User: The target is a bacterial bAvd-like domain-containing protein.

Target sequence: MEDLKILQKTHDMILYGNICLKQFPRYEKHVMAANIRESMYRMLSLIIQANKKYYKKTTLQDIDVELDILRTFIRLAVDKELKYLSVSKYENWSKMLNEIGRMLGGWIKSAKK

Starting minibinder: SDADYLRHVLRLANRFQADFRAEVQNIIDTGAEGDDPRTNRNYRASDRALTQFIGQYERLLAAV

Predicted starting complex, target first:
């Protein structure tokens, strides 16, 4: 349980993501920022579920889907016509997501079902 | 105005989704990633999420 690195990395990513979301325009706190936050927490919930399951491959694939949804939304947030997210914050957030993705890829490969 | 802001974001979000769809379609057409079911599933989920997101702005604009 305490040796699950992907869970810790996801927790760290959520803390960073919430810092980034705090800088979104006030109007977007209820729309774009809320959607991104929901995606981050859904990803965390799926990781917790996968850790408890014997047959976990479908849940791991659902985590991978949620990770891509999150990548998609932060790409939109950094769009030069919106600029809700700075390029440097986008790059750092993306690095965190990519690290989680590499851990997830290893987990998927090791899972039989 | 709120309506002008919402129309602007909608235009950008719709353009973004169209670009996303074209990008994924090009990958499919060229076979760059092959027939990876994960890629197709991820595309559909992301596109659905964008559609739902755009719908939120459309509903907000209709209420202005």
């Amino acid at each position: 349980m305490e040796d699950l690195k992907i869970l810790q990395k996801t927790h760290d990513m959520i803390l960073y993501g919430n810092i980034c979301l705090k800088q979104f325009p006030r109007y977007e706190k209820h729309v774009m920022a809320a959607n991104i936050r929901e995606s981050m927490y859904r990803m965390l919930s799926l990781i917790i579920q996968a850790n408890k399951k014997y047959y976990k491959k479908t849940t791991l694939q659902d985590i991978d889907v949620e990770l891509d949804i999150l990548r998609t939304f932060i790409r939109l947030a950094v769009d030069k016509e919106l600029k809700y997210l700075s390029v440097s914050k986008y790059e750092n957030w993306s690095k965190m997501l990519n690290e989680i993705g590499r851990m997830l890829g290893g987990w998927i490969k090791s899972a039989k079902k | 105005s709120d309506a002008d802001y919402l129309r602007h974001v909608l235009r950008l979000a719709n353009r973004f989704q169209a670009d996303f769809r074209a990008e994924v379609q090009n990958i499919i057409d060229t076979g760059a990633e092959g027939d990876d079911p994960r890629t197709n599933r991820n595309y559909r989920a992301s596109d659905r999420a964008l559609t739902q997101f755009i719908g939120q702005y459309e509903r907000l604009l209709a209420a202005v």

Reply: All structures and changes in binding described here are predicted, not measured.

User: How does the first trial, E23S in the binder, turn out?

Reply: It ranks about the same as the start, which remains the current lead. E23, on helix 1, forms a salt bridge with target R75, while serine finds no lasting partner. The bridge therefore seems dispensable.

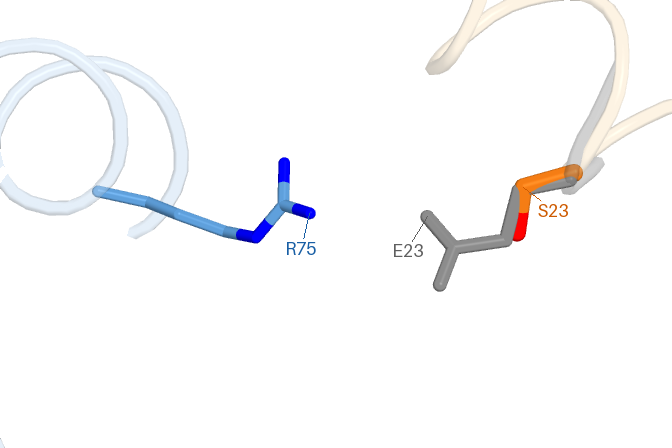
E23S near target R75, with the old side chain gray, the new one orange and target residues blue. Throughout, dashed lines are the polar contacts of just the one model drawn; the text goes by what most predictions agree on, which may be fewer bonds.

User: What about Q56Y, on helix 2?

Reply: That swap ranks worse. Glutamine rests against target V31 and hydrogen-bonds to target N35, but tyrosine only grazes them. The ring probably cannot reproduce the fit of the flexible amide.

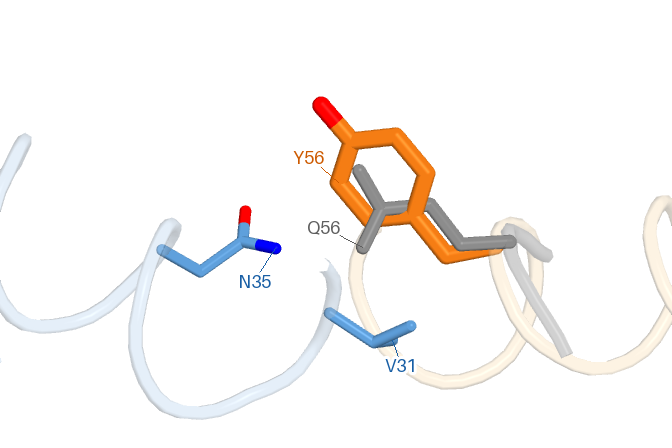
Q56Y beside target V31 and N35.

User: And R41V?

Reply: The ranking hardly moves, so R41 stays. This helix 2 arginine hydrogen-bonds to target Q61 and leans on target V65. Valine just brushes V65, which suggests that the long reach adds little.

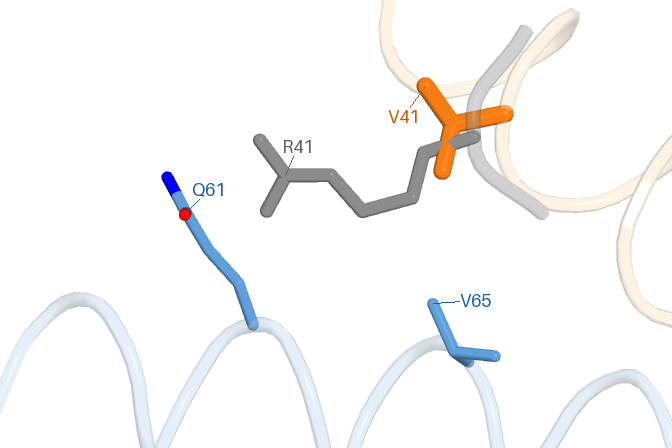
R41V with target Q61 and V65.

User: What does L50N do?

Reply: It ranks far worse. L50, on helix 2, lies against target T72, and with asparagine the binder cannot be placed reliably. The new contacts are thus unknown, but a polar amide may be costly where leucine offers a nonpolar surface.

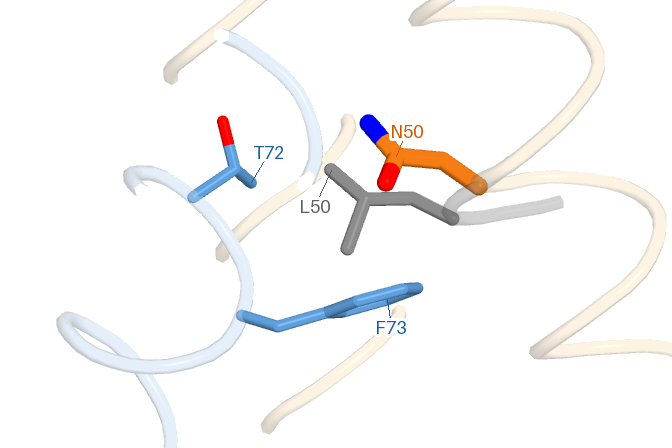
L50N with target T72 and F73.

User: How does L12V fare?

Reply: This one ranks far better and becomes the current lead. Like leucine, valine sits against target E81 and L82, in a loop facing binder helix 1, and binder R11 gains a salt bridge to E81. The shorter side chain may fit the loop more comfortably, though such similar contacts do not fully explain so large a gain.

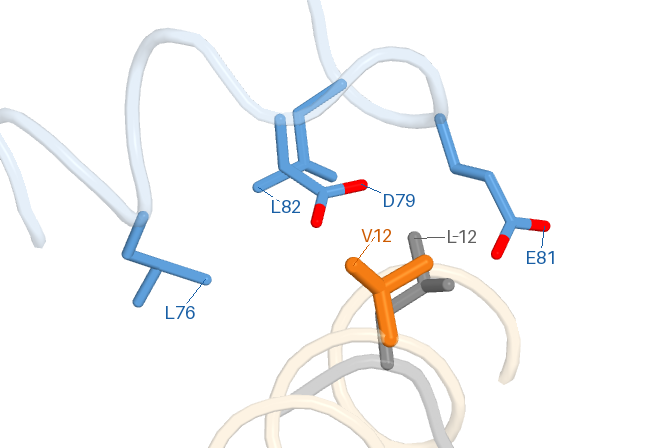
L12V among target L76, D79, E81 and L82.

User: With V12 in place, what comes of D36E?

Reply: It ranks level with the current lead and is not kept. Neither acid holds a contact with the target from this helix 2 position. Binder L50 picks up target F73, without evident benefit.

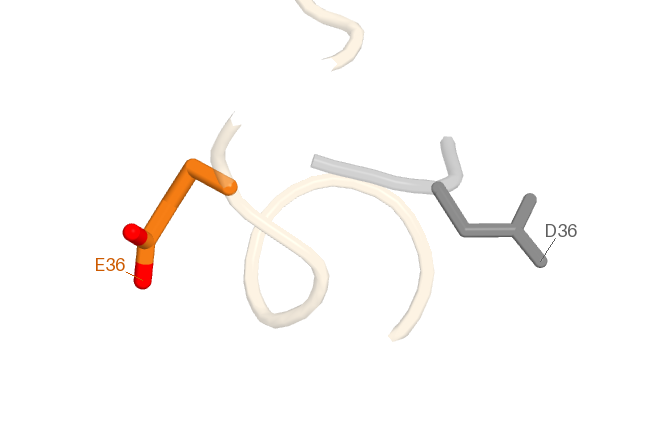
D36E, with the old binder laid onto the new pose and no target residue near enough to draw.

User: What happens with V12N/E23Q/L50N?

Reply: Together they rank far worse. N12 still meets target E81 and L82, Q23 loses the bridge to target R75, and N50 only skims target T72 and F73. Binder R11 and R15 also lose their bridges to E81, and binder S46 its packing against T72. L50N is a likely contributor, given its result alone, but this trial cannot separate the swaps.

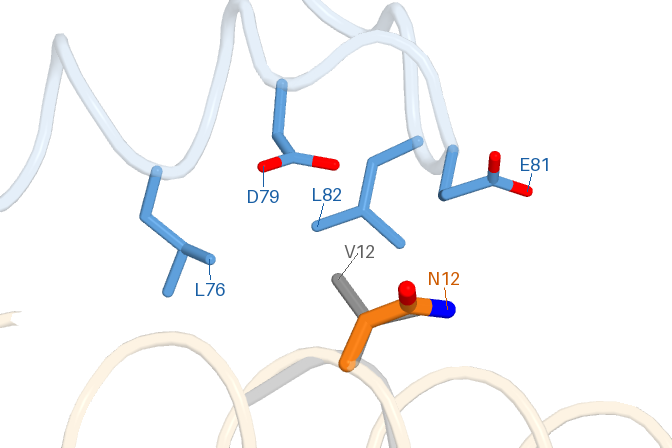
V12N among target L76, D79, E81 and L82.

User: And R11K?

Reply: There is no real change in rank, and R11 stays. Lysine does not maintain arginine's salt bridge from helix 1 to target E81, so that bridge is unlikely to account for the gain from L12V.

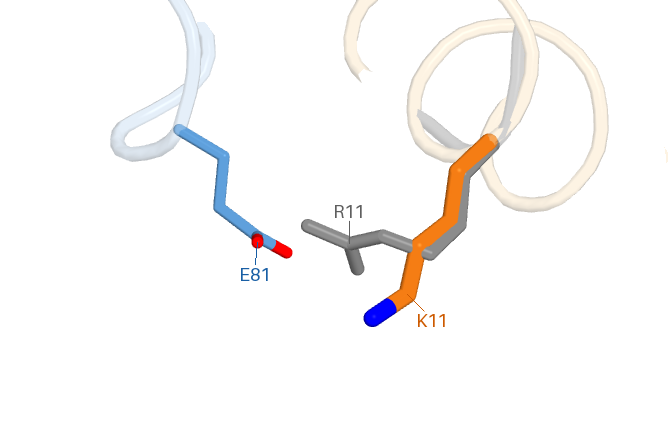
R11K near target E81.

User: Where does D2A/A13L/L60R land?

Reply: It ranks about even, leaving the current lead in place. On helix 1, A2 gives up target Y27, while L13 presses on target L76, which alanine scarcely reaches. On helix 2, R60 makes fuller contact than leucine with target Y27 and V31. Binder Y5 loses its packing against target E28, and binder R11 its bridge to target E81. Gains and losses may cancel.

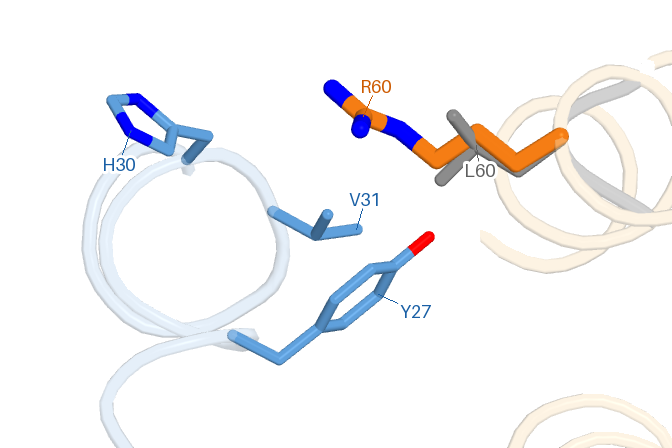
L60R with target Y27, H30 and V31.

User: How about A13E/R41K/Q56D?

Reply: The combination ranks worse. E13 brings a charge against nonpolar target L76. K41 keeps target V65 and trades target Q61 for a salt bridge with target D62. The shorter D56 loses target V31 and the hydrogen bond to target N35. Either new acid could be responsible, and a cost at position 56 would agree with Q56Y.

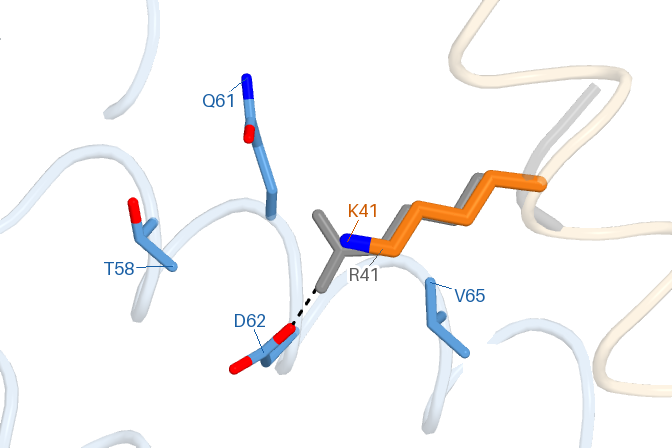
R41K with target T58, Q61, D62 and V65.

User: What is the result of F53L?

Reply: It ranks better and joins V12 in the current lead. F53, on helix 2, contacts target V31, M32, N35, F73 and L76, whereas leucine keeps just V31, M32 and F73. This largely hydrophobic patch may accommodate a smaller, more flexible side chain more easily than a rigid ring.

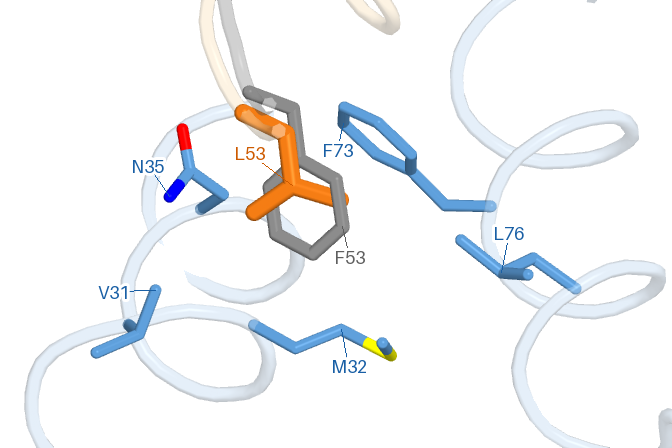
F53L among target V31, M32, N35, F73 and L76.

User: And F16Q/D36E/Y43G on top of that?

Reply: This set ranks better, and all three swaps are carried forward. F16, on helix 1, lies against target T72, R75 and L76. Glutamine keeps R75 and L76 and adds hydrogen bonds to the R75 backbone and target D79. Binder V9 and A13 also settle against target L82 and L76, respectively. Positions 36 and 43 have no stable target contact before or after, so Q16 is a plausible source of the gain, though no trial isolates it.

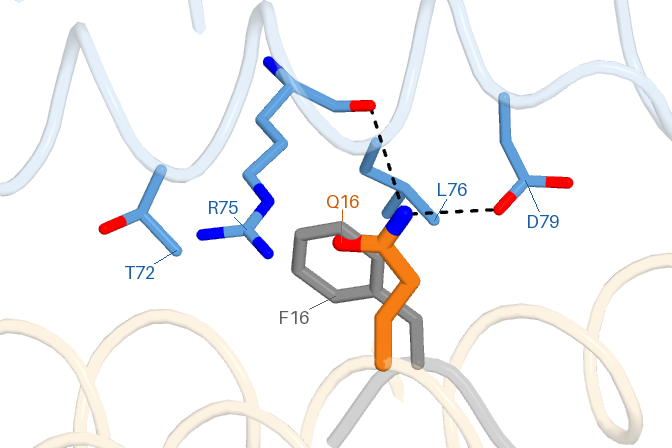
F16Q with target T72, R75, L76 and D79.

User: What does Y57R do?

Reply: The design ranks far worse. Y57, on helix 2, hydrogen-bonds to target E28 and lies against both it and target V31. Arginine could in principle pair with E28, but the variant has no dependable predicted placement. The ring and its hydroxyl probably supply a fit that charge cannot replace.

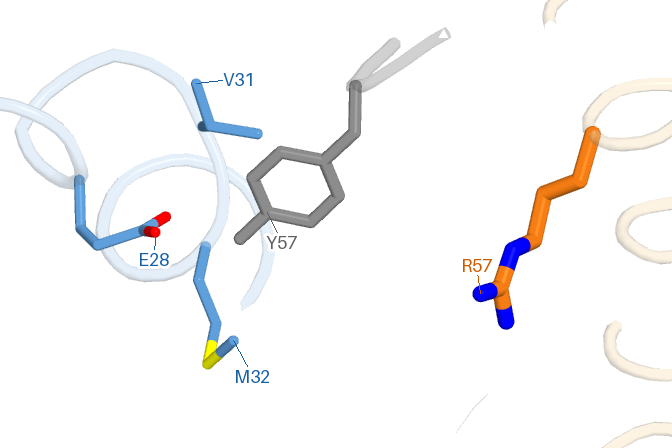
Y57R laid onto the earlier design's pose, with target E28, V31 and M32.

User: How does V12F/R38N/R41Q compare?

Reply: It ranks far worse than the current lead. F12 adds target L76 to valine's contacts with target D79, E81 and L82, yet binder H8 loses its hydrogen bond to the E81 backbone, and binder V9 and A13 lose their packing. On helix 2, N38 gives up a salt bridge to target D64 and only grazes target Q61, while Q41 keeps target V65 but not Q61. The bulky ring may push helix 1 away, although the lost bridge could matter too.

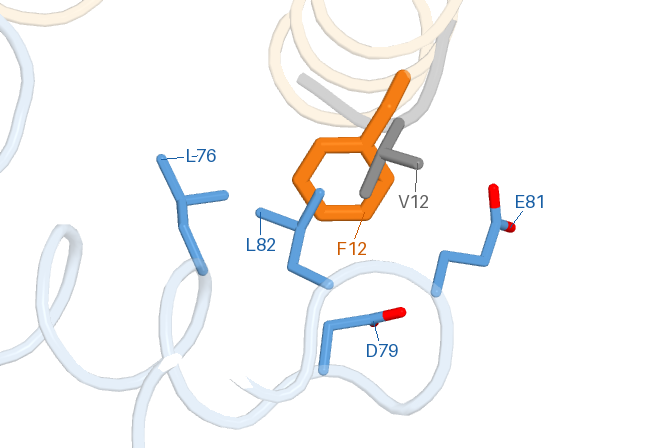
V12F among target L76, D79, E81 and L82.

User: What about S46V?

Reply: Its rank is essentially unchanged, so serine stays. Valine exchanges a hydrogen bond to target T72 for packing against target D68, I69 and T72. Along binder helix 2, A45 replaces R41 against target V65, while N42 and L53 lose packing against target D68 and M32, respectively. It looks like an even trade.

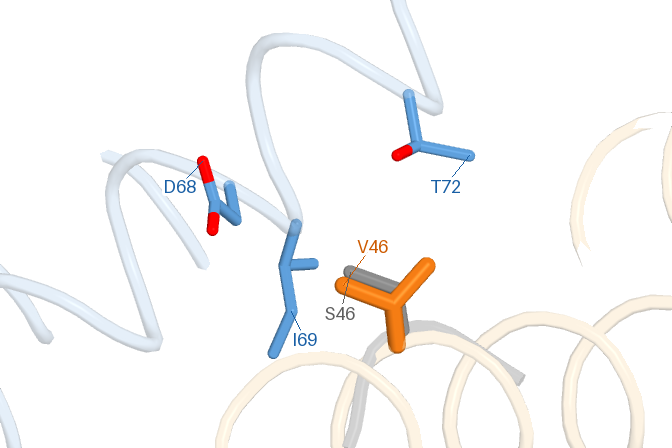
S46V with target D68, I69 and T72.

User: And H8M?

Reply: The two designs rank alike, and H8 is retained. Histidine touches target E81 and hydrogen-bonds to its backbone, whereas methionine rests on target L82. The nonpolar contact may make up for the polar one.

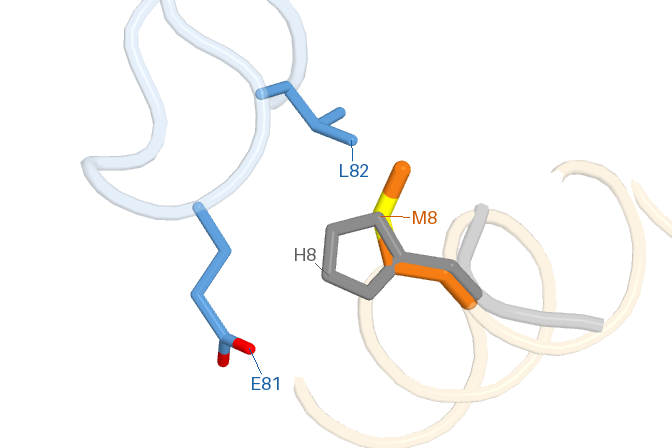
H8M beside target E81 and L82.

User: How does Y5I do?

Reply: It ranks on a par with the current lead and is not adopted. Isoleucine keeps the helix 1 contact with target Y27 but lacks tyrosine's hydrogen bonds to target E28 and Y84. Binder V9 also parts from target L82, and binder L53 from target M32, apparently at little cost.

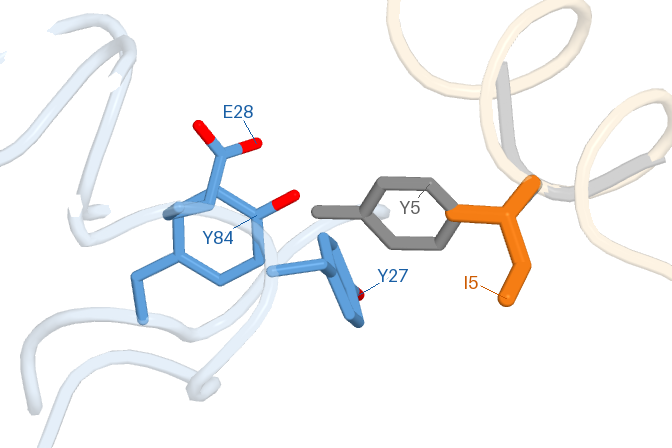
Y5I with target Y27, E28 and Y84.

User: Which design is best overall?

Reply: The one carrying L12V/F16Q/D36E/Y43G/F53L. It ranks far better than the start, and its interface is predicted with confidence.

Final sequence: SDADYLRHVLRVANRQQADFRAEVQNIIDTGAEGDEPRTNRNGRASDRALTQLIGQYERLLAAV

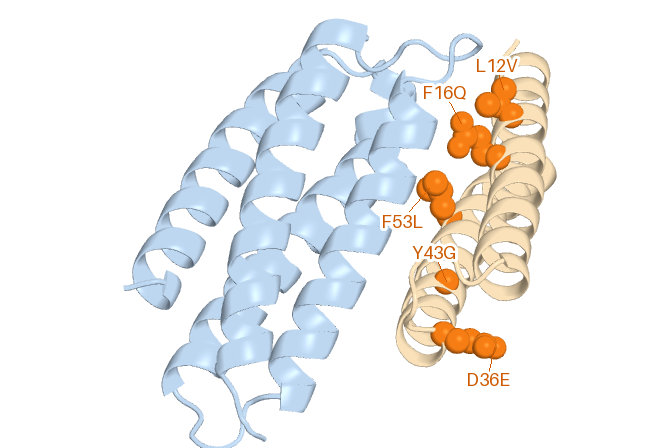
The final complex, with the target pale blue, the binder pale orange and side chains that differ from the start as orange spheres.

User: What does this target want from a binder?

Reply: On helix 1, the predictions favor a compact valine at position 12, against the target loop of D79, E81 and L82. They also appear to favor a hydrogen-bonding glutamine at 16, near target R75 and D79, though that evidence comes from a combined trial.

On helix 2, they favor leucine at 50 against target T72, and leucine over phenylalanine at 53 against target V31, M32 and F73. Position 56 suits an amide that reaches target N35, and 57 a tyrosine that covers target V31 and hydrogen-bonds to target E28.

Binder positions 5, 8, 11, 23, 36, 41 and 46 tolerate the single swaps tried. For predicted binding, avoid asparagine at 50, tyrosine at 56 and arginine at 57. Combined trials also cast doubt on a bulky or polar residue at 12, acids at 13 or 56, and losing the salt bridge from binder R38 to target D64.